A phenylalanine lay at the heart of the site, set in a helical surface of aliphatic and charged side chains. The target was a DUF1707 domain-containing protein from Actinomycetes, and the binder was a 72-residue minibinder.

Target sequence: MAAADATGKPHKAVTEGSDPPGSPALRASDADRDRVVELLRAAVADGRLDPVEFDERLDAALATRTIDALTPLITDLIAVAGGDGALALPFAETPAEPAAELLTINERHGSVRRDGRWTLPYRLALRTAWCDVLLDMTSAVRSAPELVIELRVRGGNVELVLAPGMVVDANELSVRHSMVAISRDAGDNTPETLRVRLVGRMRHGRLDARWQAPRR

Starting binder: SFRELTREEILKVFKEVFGSPSLLEYVEKLAKKVKRAFFVQKRSPSGIIYTFKIFEMEDGSTEVAQDIEKVQ

Predicted starting complex, target first:
Amino acid sequence: MAAADATGKPHKAVTEGSDPPGSPALRASDADRDRVVELLRAAVADGRLDPVEFDERLDAALATRTIDALTPLITDLIAVAGGDGALALPFAETPAEPAAELLTINERHGSVRRDGRWTLPYRLALRTAWCDVLLDMTSAVRSAPELVIELRVRGGNVELVLAPGMVVDANELSVRHSMVAISRDAGDNTPETLRVRLVGRMRHGRLDARWQAPRR
Amino acid sequence: SFRELTREEILKVFKEVFGSPSLLEYVEKLAKKVKRAFFVQKRSPSGIIYTFKIFEMEDGSTEVAQDIEKVQ
């Protein structure tokens, strides 16, 4: 497709009607701003921004109405996607990522959420401190018969939501000063389609694993 | 709003945010290792309230607690 080689320019190709000067900038949704705020929070949490810089960028993010005005607030905080120098901007809905051998989640004092049709890695390193963590695997895309979750968790809580056919093996998880609740009906006859193996360690935290049918 | 917390506020707020009966002694000890802390609260145009408490720890790490509230 000639228009599909969007060397970036078929913005106007969409366009038959996007001629200047009648082309308004794309407006930012509350979800777009939330994603920017989450990036700013992660940056202050890992020391890439100091609190004064965080405050200033947060003010700017909440004052703007357009995606173009949000972008400069995060360009120095985001990874380059695709290997071609393109920025992985958080504003478009993104399809599920391809399976990876290892996904690492490293977060402090925030929220970590994976739900919907996300692709399960072969191994997930969960390194959190005082976070609310939700890993909802009920609609997740399964890449292999086993997912290993390596925990390095201090404080907070981790909730795993599993679909029928997923089993949890926590025999290698070391816990101190923590609560672990893995609830499964012993009469469940669903054939095993995924084994979730929990390894590593947790202290001063809570882990809860529960089962529910996938949502549509 | 943006402000730095006093030492007294840090000890109280850190415990309020992270404390629980089973973790209280640990959290009280960790609160004493906070170098500086900040309270940040903002309202979006649609009325969402974002609250952040940012704790800079003596070891150079940063701990952040957040709350997001939609004003009905």
């Amino acid at each position: 497709m000639a228009a599909a080689d969007a060397t970036g320019k078929p913005h106007k190709a969409v366009t038959e009607g996007s001629d200047p000067p009648g082309s308004p900038a794309l407006r930012a949704s509350d979800a777009d701003r939330d994603r920017v705020v989450e990036l700013l929070r992660a940056a202050v949490a890992d020391g890439r921004l100091d609190p004064v810089e965080f405050d200033e960028r947060l003010d700017a993010a909440l004052a703007t109405r357009t995606i173009d005005a949000l972008t400069p607030l995060i360009t120095d905080l985001i990874a380059v996607a695709g290997g071609d120098g393109a920025l992985a901007l958080p504003f478009a809905e993104t399809p599920a990522e391809p399976a990876a051998e290892l996904l690492t989640i490293n977060e402090r004092h925030g929220s970590v959420r994976r739900d919907g049709r996300w692709t399960l890695p072969y191994r997930l390193a969960l390194r959190t401190a005082w976070c609310d963590v939700l890993l909802d695997m009920t609609s997740a895309v399964r890449s292999a018969p086993e997912l290993v979750i390596e925990l390095r968790v201090r404080g907070g809580n981790v909730e795993l939501v599993l679909a029928p056919g997923m089993v949890v093996d926590a025999n290698e998880l070391s816990v101190r000063h923590s609560m672990v609740a893995i609830s499964r009906d012993a009469g469940d006859n669903t054939p095993e389609t995924l084994r979730v193996r929990l390894v590593g360690r947790m202290r001063h935290g809570r882990l809860d694993a529960r089962w529910q049918a996938p949502r549509r | 709003s943006f402000r730095e917390l006093t030492r007294e506020e840090i000890l109280k707020v850190f415990k309020e945010v992270f404390g629980s009966p089973s973790l209280l002694e640990y959290v009280e000890k960790l609160a004493k290792k906070v170098k500086r802390a900040f309270f940040v609260q903002k309202r979006s145009p649609s009325g969402i309230i974002y609250t952040f408490k940012i704790f800079e720890m003596e070891d150079g790490s940063t701990e952040v607690a957040q709350d997001i509230e939609k004003v009905q």

All structures and binding effects described here were predicted by computation, and none was measured in an experiment. The starting binder laid its strands across that phenylalanine, the target's F54, and served as the first baseline. Substitutions always refer to the binder.

The first mutant, K42W with I54W, ranked far lower. On the binder's second strand, K42 had formed salt bridges with target D55 and D59, while I54 on the third had rested against target V44, P51 and F54. The mutant could not be placed reliably on the target. Lost charge pairing or crowding by either tryptophan could have been responsible.

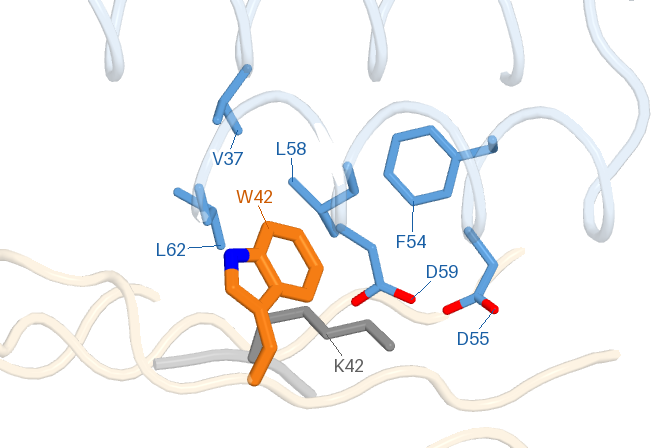
K42W, laid onto the earlier pose, is shown near target D55, D59 and L62, with the old side chain gray, the new one orange and target residues blue. Dashes in these pictures mark polar contacts in a single prediction; a bond that most other predictions lack is treated as absent in the text.

V27L with V64Y was disfavored by the calculation and also left the binding arrangement uncertain. The binder's helical V27 had only grazed target W130, whereas V64 on its fourth strand had lain against target R41 and A45. Tyrosine may have been too bulky there, though the substitutions were not separated.

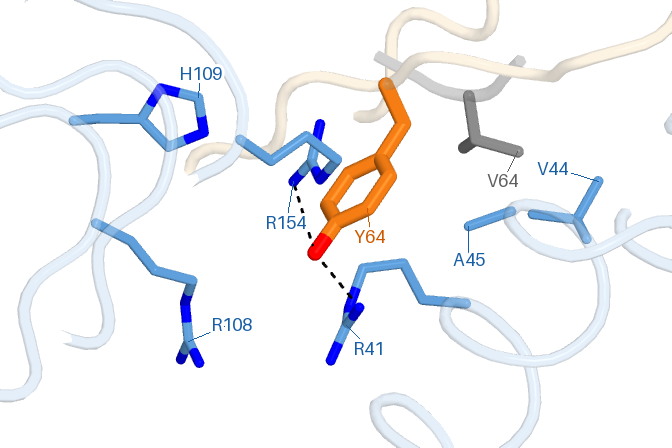
V64Y is shown with target R41, V44 and A45.

F18Y with K42R was predicted to improve binding and became the baseline. In the binder's first helix, Y18 kept the contact with target H109 but lost W130. R42 retained both salt bridges while letting go of target L62, and the binder shifted so that its V40 reached target D55. Arginine's broad guanidinium group may suit two neighboring carboxylates, but either substitution could have supplied the gain.

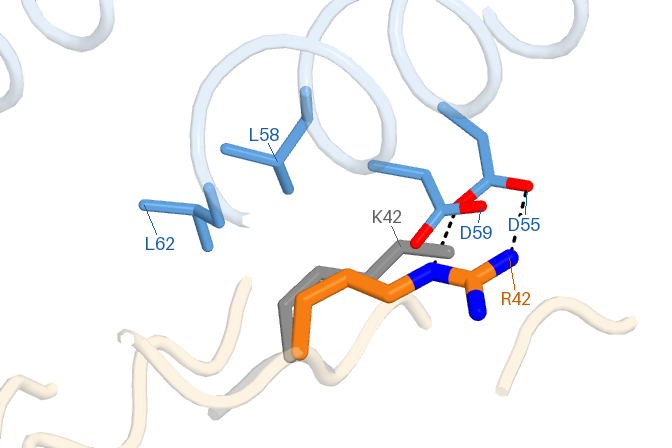
K42R is shown with target D55, L58, D59 and L62, the old binder overlaid on the new pose.

For F2D with S44N, the predicted effect was strongly negative, and no dependable complex emerged. The binder's F2, on its first strand, had covered target P51, V52 and D55, while its S44 had scarcely reached target L62. Replacing a ring with a negative charge beside D55 was a plausible cause, although S44N may have contributed.

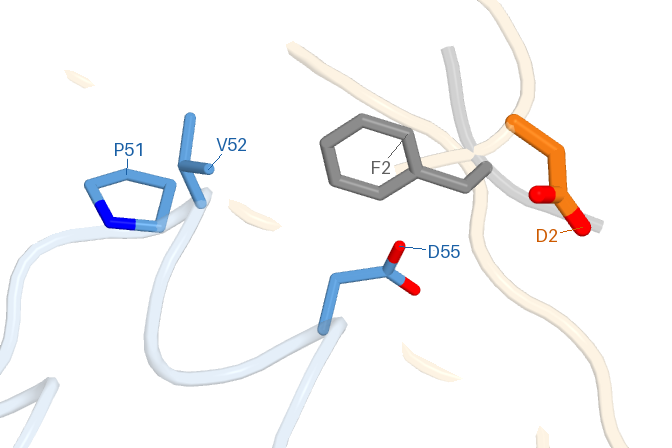
F2D is shown with target P51, V52 and D55.

F38Y with D67E ranked about level with the baseline and was not kept. Either ring at binder position 38 sat against target P51, and neither acid at position 67 made a lasting contact.

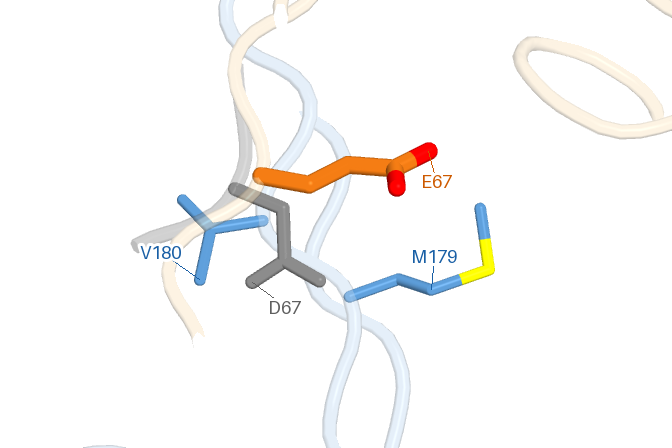
D67E is shown with target M179 and V180, the old binder overlaid on the new pose.

P45V ranked higher and was carried forward. In the binder loop between the second and third strands, proline had leaned on target R33 and L62. Valine instead formed a backbone-to-backbone hydrogen bond with L62 and met target A63 and R65, while the binder's S44 settled against L62. Valine has the backbone NH that proline lacks, which, together with its compact nonpolar side chain, probably helped the loop fit this helix end.

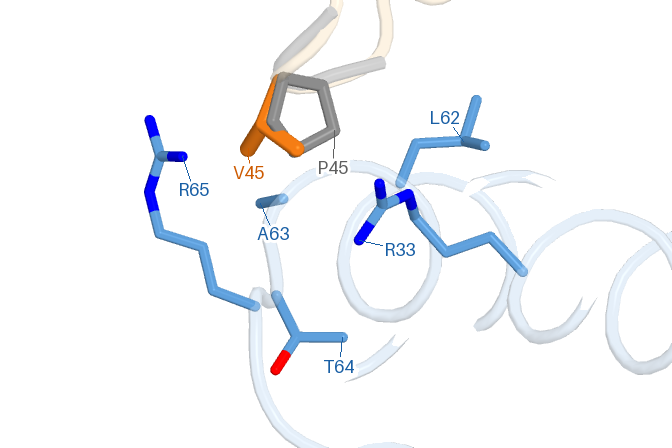
P45V is shown with target R33, L62, A63 and R65, the old binder overlaid on the new pose.

The mutant carrying F2W and E63A was predicted to bind more weakly. Tryptophan kept target V52 and D55 but lost P51, and alanine removed the salt bridge that binder E63 had been making with target R108. Either loss could have mattered.

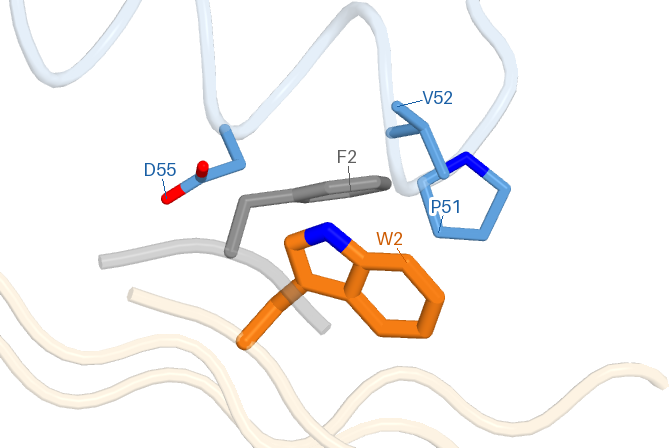
F2W is shown with target P51, V52 and D55.

R42K with V45P, which restored two starting residues, ranked lower. Lysine still paired with target D55 and D59, but proline gave up the backbone hydrogen bond to target L62. The binder's V40 also lost target D55, and its S44 lost L62. This agreed with the earlier gain from valine without establishing a separate benefit for arginine.

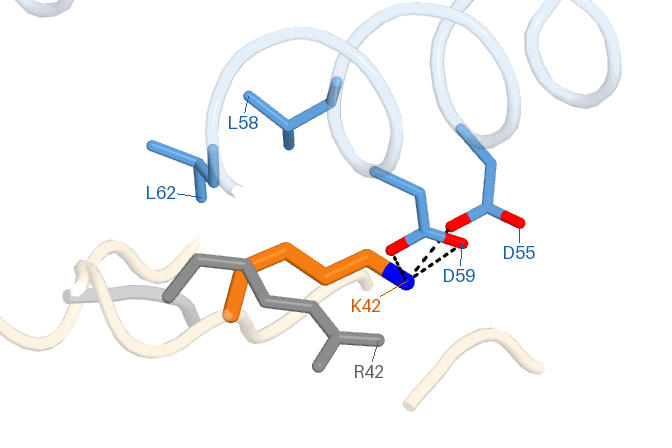
R42K is shown with target D55, L58, D59 and L62.

The calculation strongly disfavored G19D with R42M. Methionine lay along target D55, L58, D59 and L62 but could form neither salt bridge, suggesting that packing alone was not enough there. Binder loop position 19 had no persistent contact before or after, though replacing its glycine could have strained the backbone.

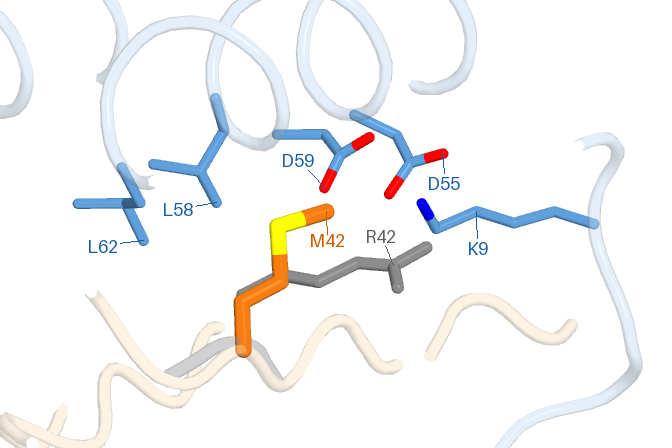
R42M is shown with target D55, L58, D59 and L62, the old binder overlaid on the new pose.

F38I with T62M was predicted to impair binding. Isoleucine kept target P51, and methionine on the binder's fourth strand reached beyond target A45 to V44 and P51. The binder shifted, gaining contacts with target M179 and R206 while its E56 lost P51. The added contacts brought no net benefit, and the cost could not be assigned to either substitution.

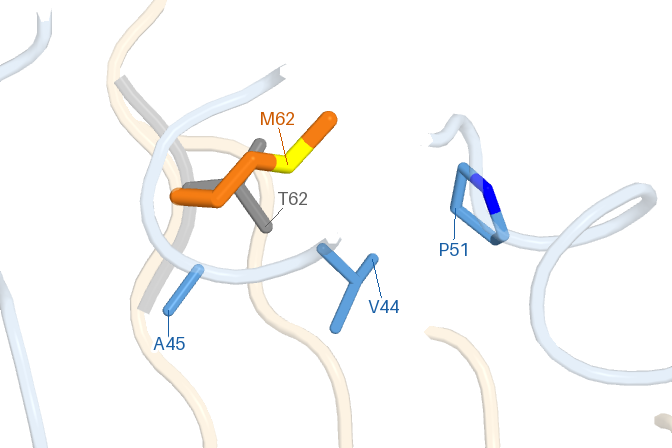
T62M is shown with target V44, A45 and P51, the old binder overlaid on the new pose.

T62V alone left predicted binding essentially unchanged, and the baseline stood. Valine, similar in shape to threonine, met the same target A45, so the hydroxyl appeared dispensable.

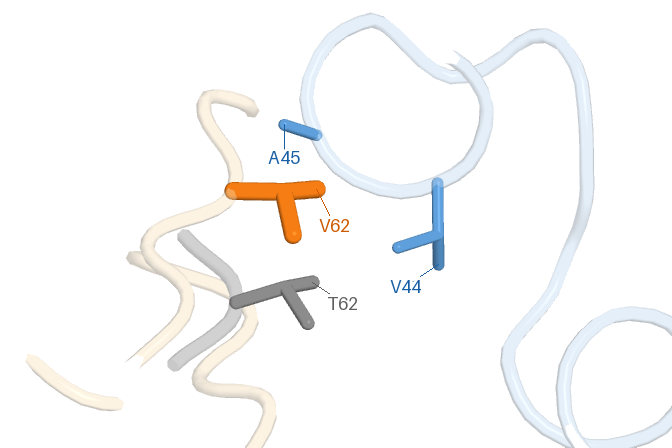
T62V is shown with target V44 and A45.

The predicted effect of S1N was negative. The binder's terminal serine had only brushed target D55, and asparagine held no contact. The binder moved and its E56 left target P51, but these small changes offered no clear explanation.

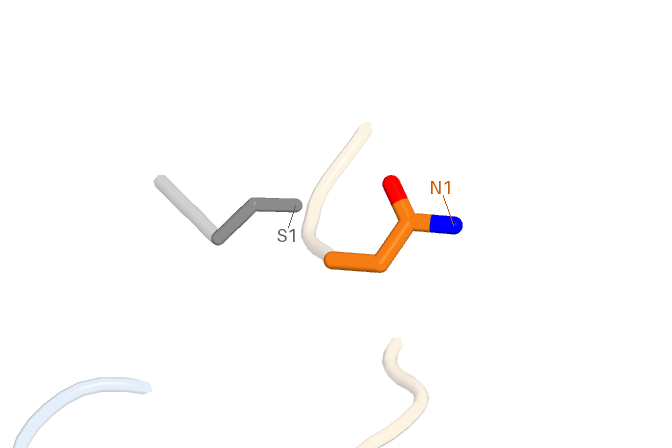
S1N is shown with no target residue close enough to draw.

F52L ranked lower. From the binder's third strand, phenylalanine had spanned target V37, R41, F54 and L58, whereas leucine reached only R41 and F54. The smaller side chain probably left this largely nonpolar patch underfilled.

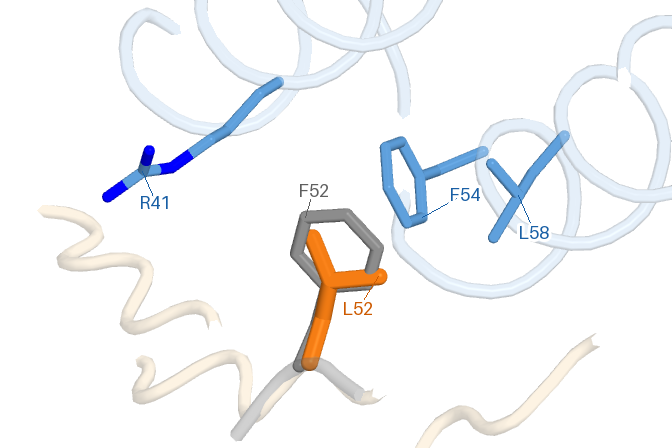
F52L is shown with target R41, F54 and L58, the old binder overlaid on the new pose.

F52G with Q66F was disfavored by the calculation. Glycine vacated that patch, and the new phenylalanine on the binder's fourth strand took over the same target residues, at the expense of glutamine's hydrogen bond to target R41. A ring supplied from the adjacent strand apparently did not make up for the lost bond or the flexibility of glycine within a sheet.

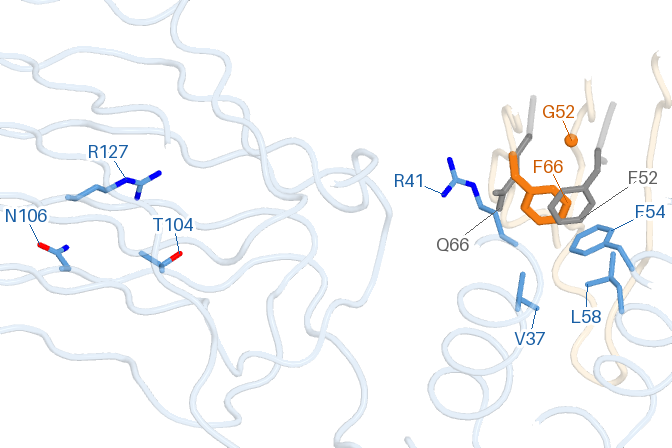
Q66F and F52G are shown with target V37, R41, F54 and L58.

V17T made no appreciable difference to the ranking and was set aside. Neither side chain at this position in the binder's first helix held a contact with the target.

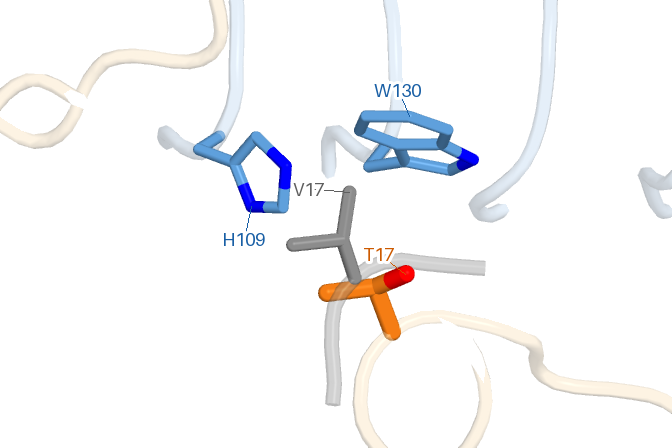
V17T is shown with target H109 and W130, the old binder overlaid on the new pose.

With V45D, the binder was predicted to bind more weakly. Aspartate hardly reached target L62, losing valine's backbone hydrogen bond and its contacts with target A63 and R65. Since aspartate also has a backbone NH, the nonpolar side chain seemed necessary to seat the loop.

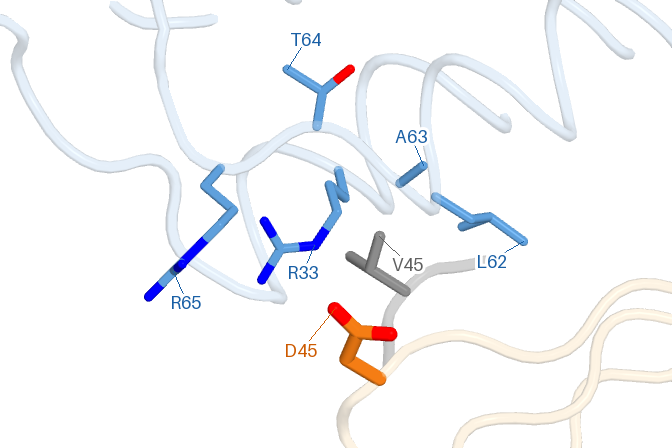
V45D is shown with target L62, A63 and R65.

F2S was predicted to impair binding. Serine hydrogen-bonded to target D55 through both backbone and side chain, but abandoned target P51 and V52. The polar bonds apparently did not repay the lost nonpolar cover, consistent with the other mutants at this position.

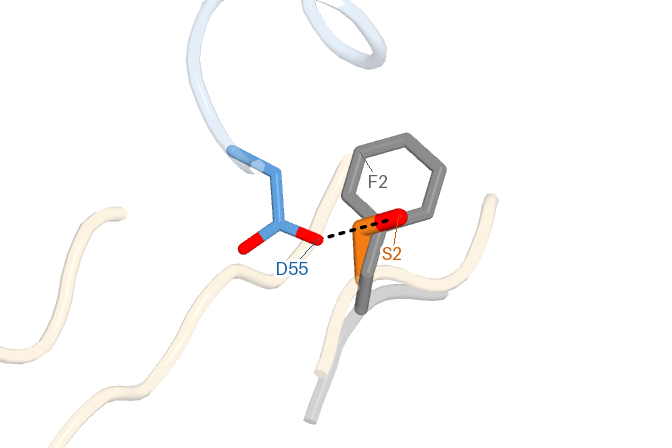
F2S is shown with target D55, the old binder overlaid on the new pose.

K70R was favored by the calculation and became the baseline. Near the binder's C-terminus, lysine had made no sustained contact, whereas arginine formed a salt bridge with target D34. With the charge unchanged, its reach and hydrogen-bonding geometry likely explained the gain, which came even though binder E56 lost target P51.

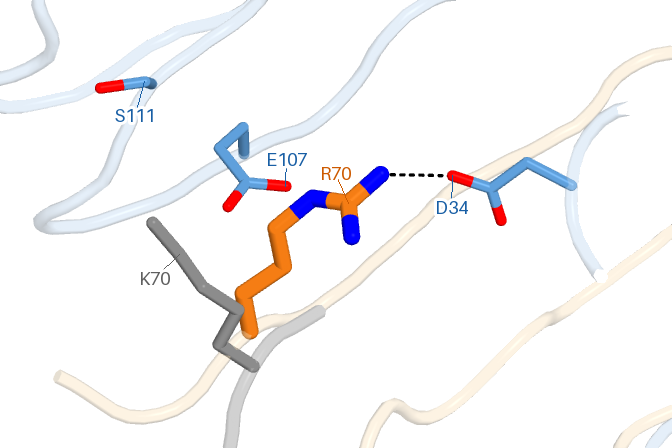
K70R is shown with target D34, E107 and S111, the old binder overlaid on the new pose.

That mutant was the best design overall. It carried F18Y, K42R, P45V and K70R, ranked far higher than the start and had a confidently predicted interface.

Final binder: SFRELTREEILKVFKEVYGSPSLLEYVEKLAKKVKRAFFVQRRSVSGIIYTFKIFEMEDGSTEVAQDIERVQ

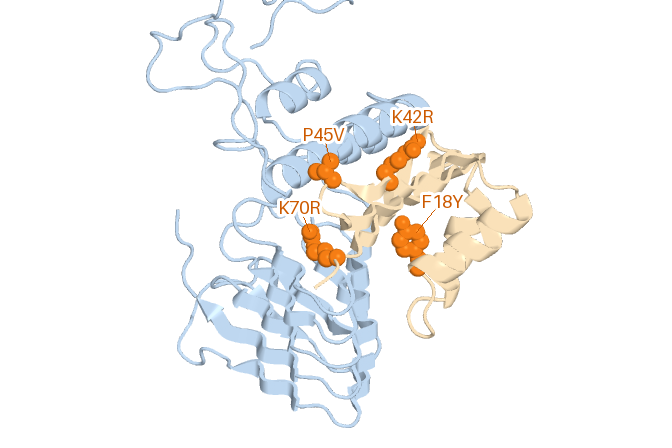
The final complex is shown with the target pale blue, the binder pale orange and the side chains that differ from the start as orange spheres.

The predictions favored a nonpolar strand face with positive charges at its margins. Phenylalanine suited binder position 52, over target V37, R41, F54 and L58, and position 2, over target P51 and V52. The binder's V40, I54 and V64 completed that face, while its S46, Y50 and Q66 hydrogen-bonded to target D30, D34 and R41, respectively, though none of these was varied alone. The best design placed a positive side chain at binder position 42 for target D55 and D59, arginine at 70 for target D34, and valine at 45 for a backbone bond to target L62.

The calculation disfavored shrinking the rings at binder positions 2 and 52 or placing aspartate or proline at 45. On the weaker evidence of paired substitutions, it also argued against removing the charge at 42 or introducing bulky aromatics at 54 and 64.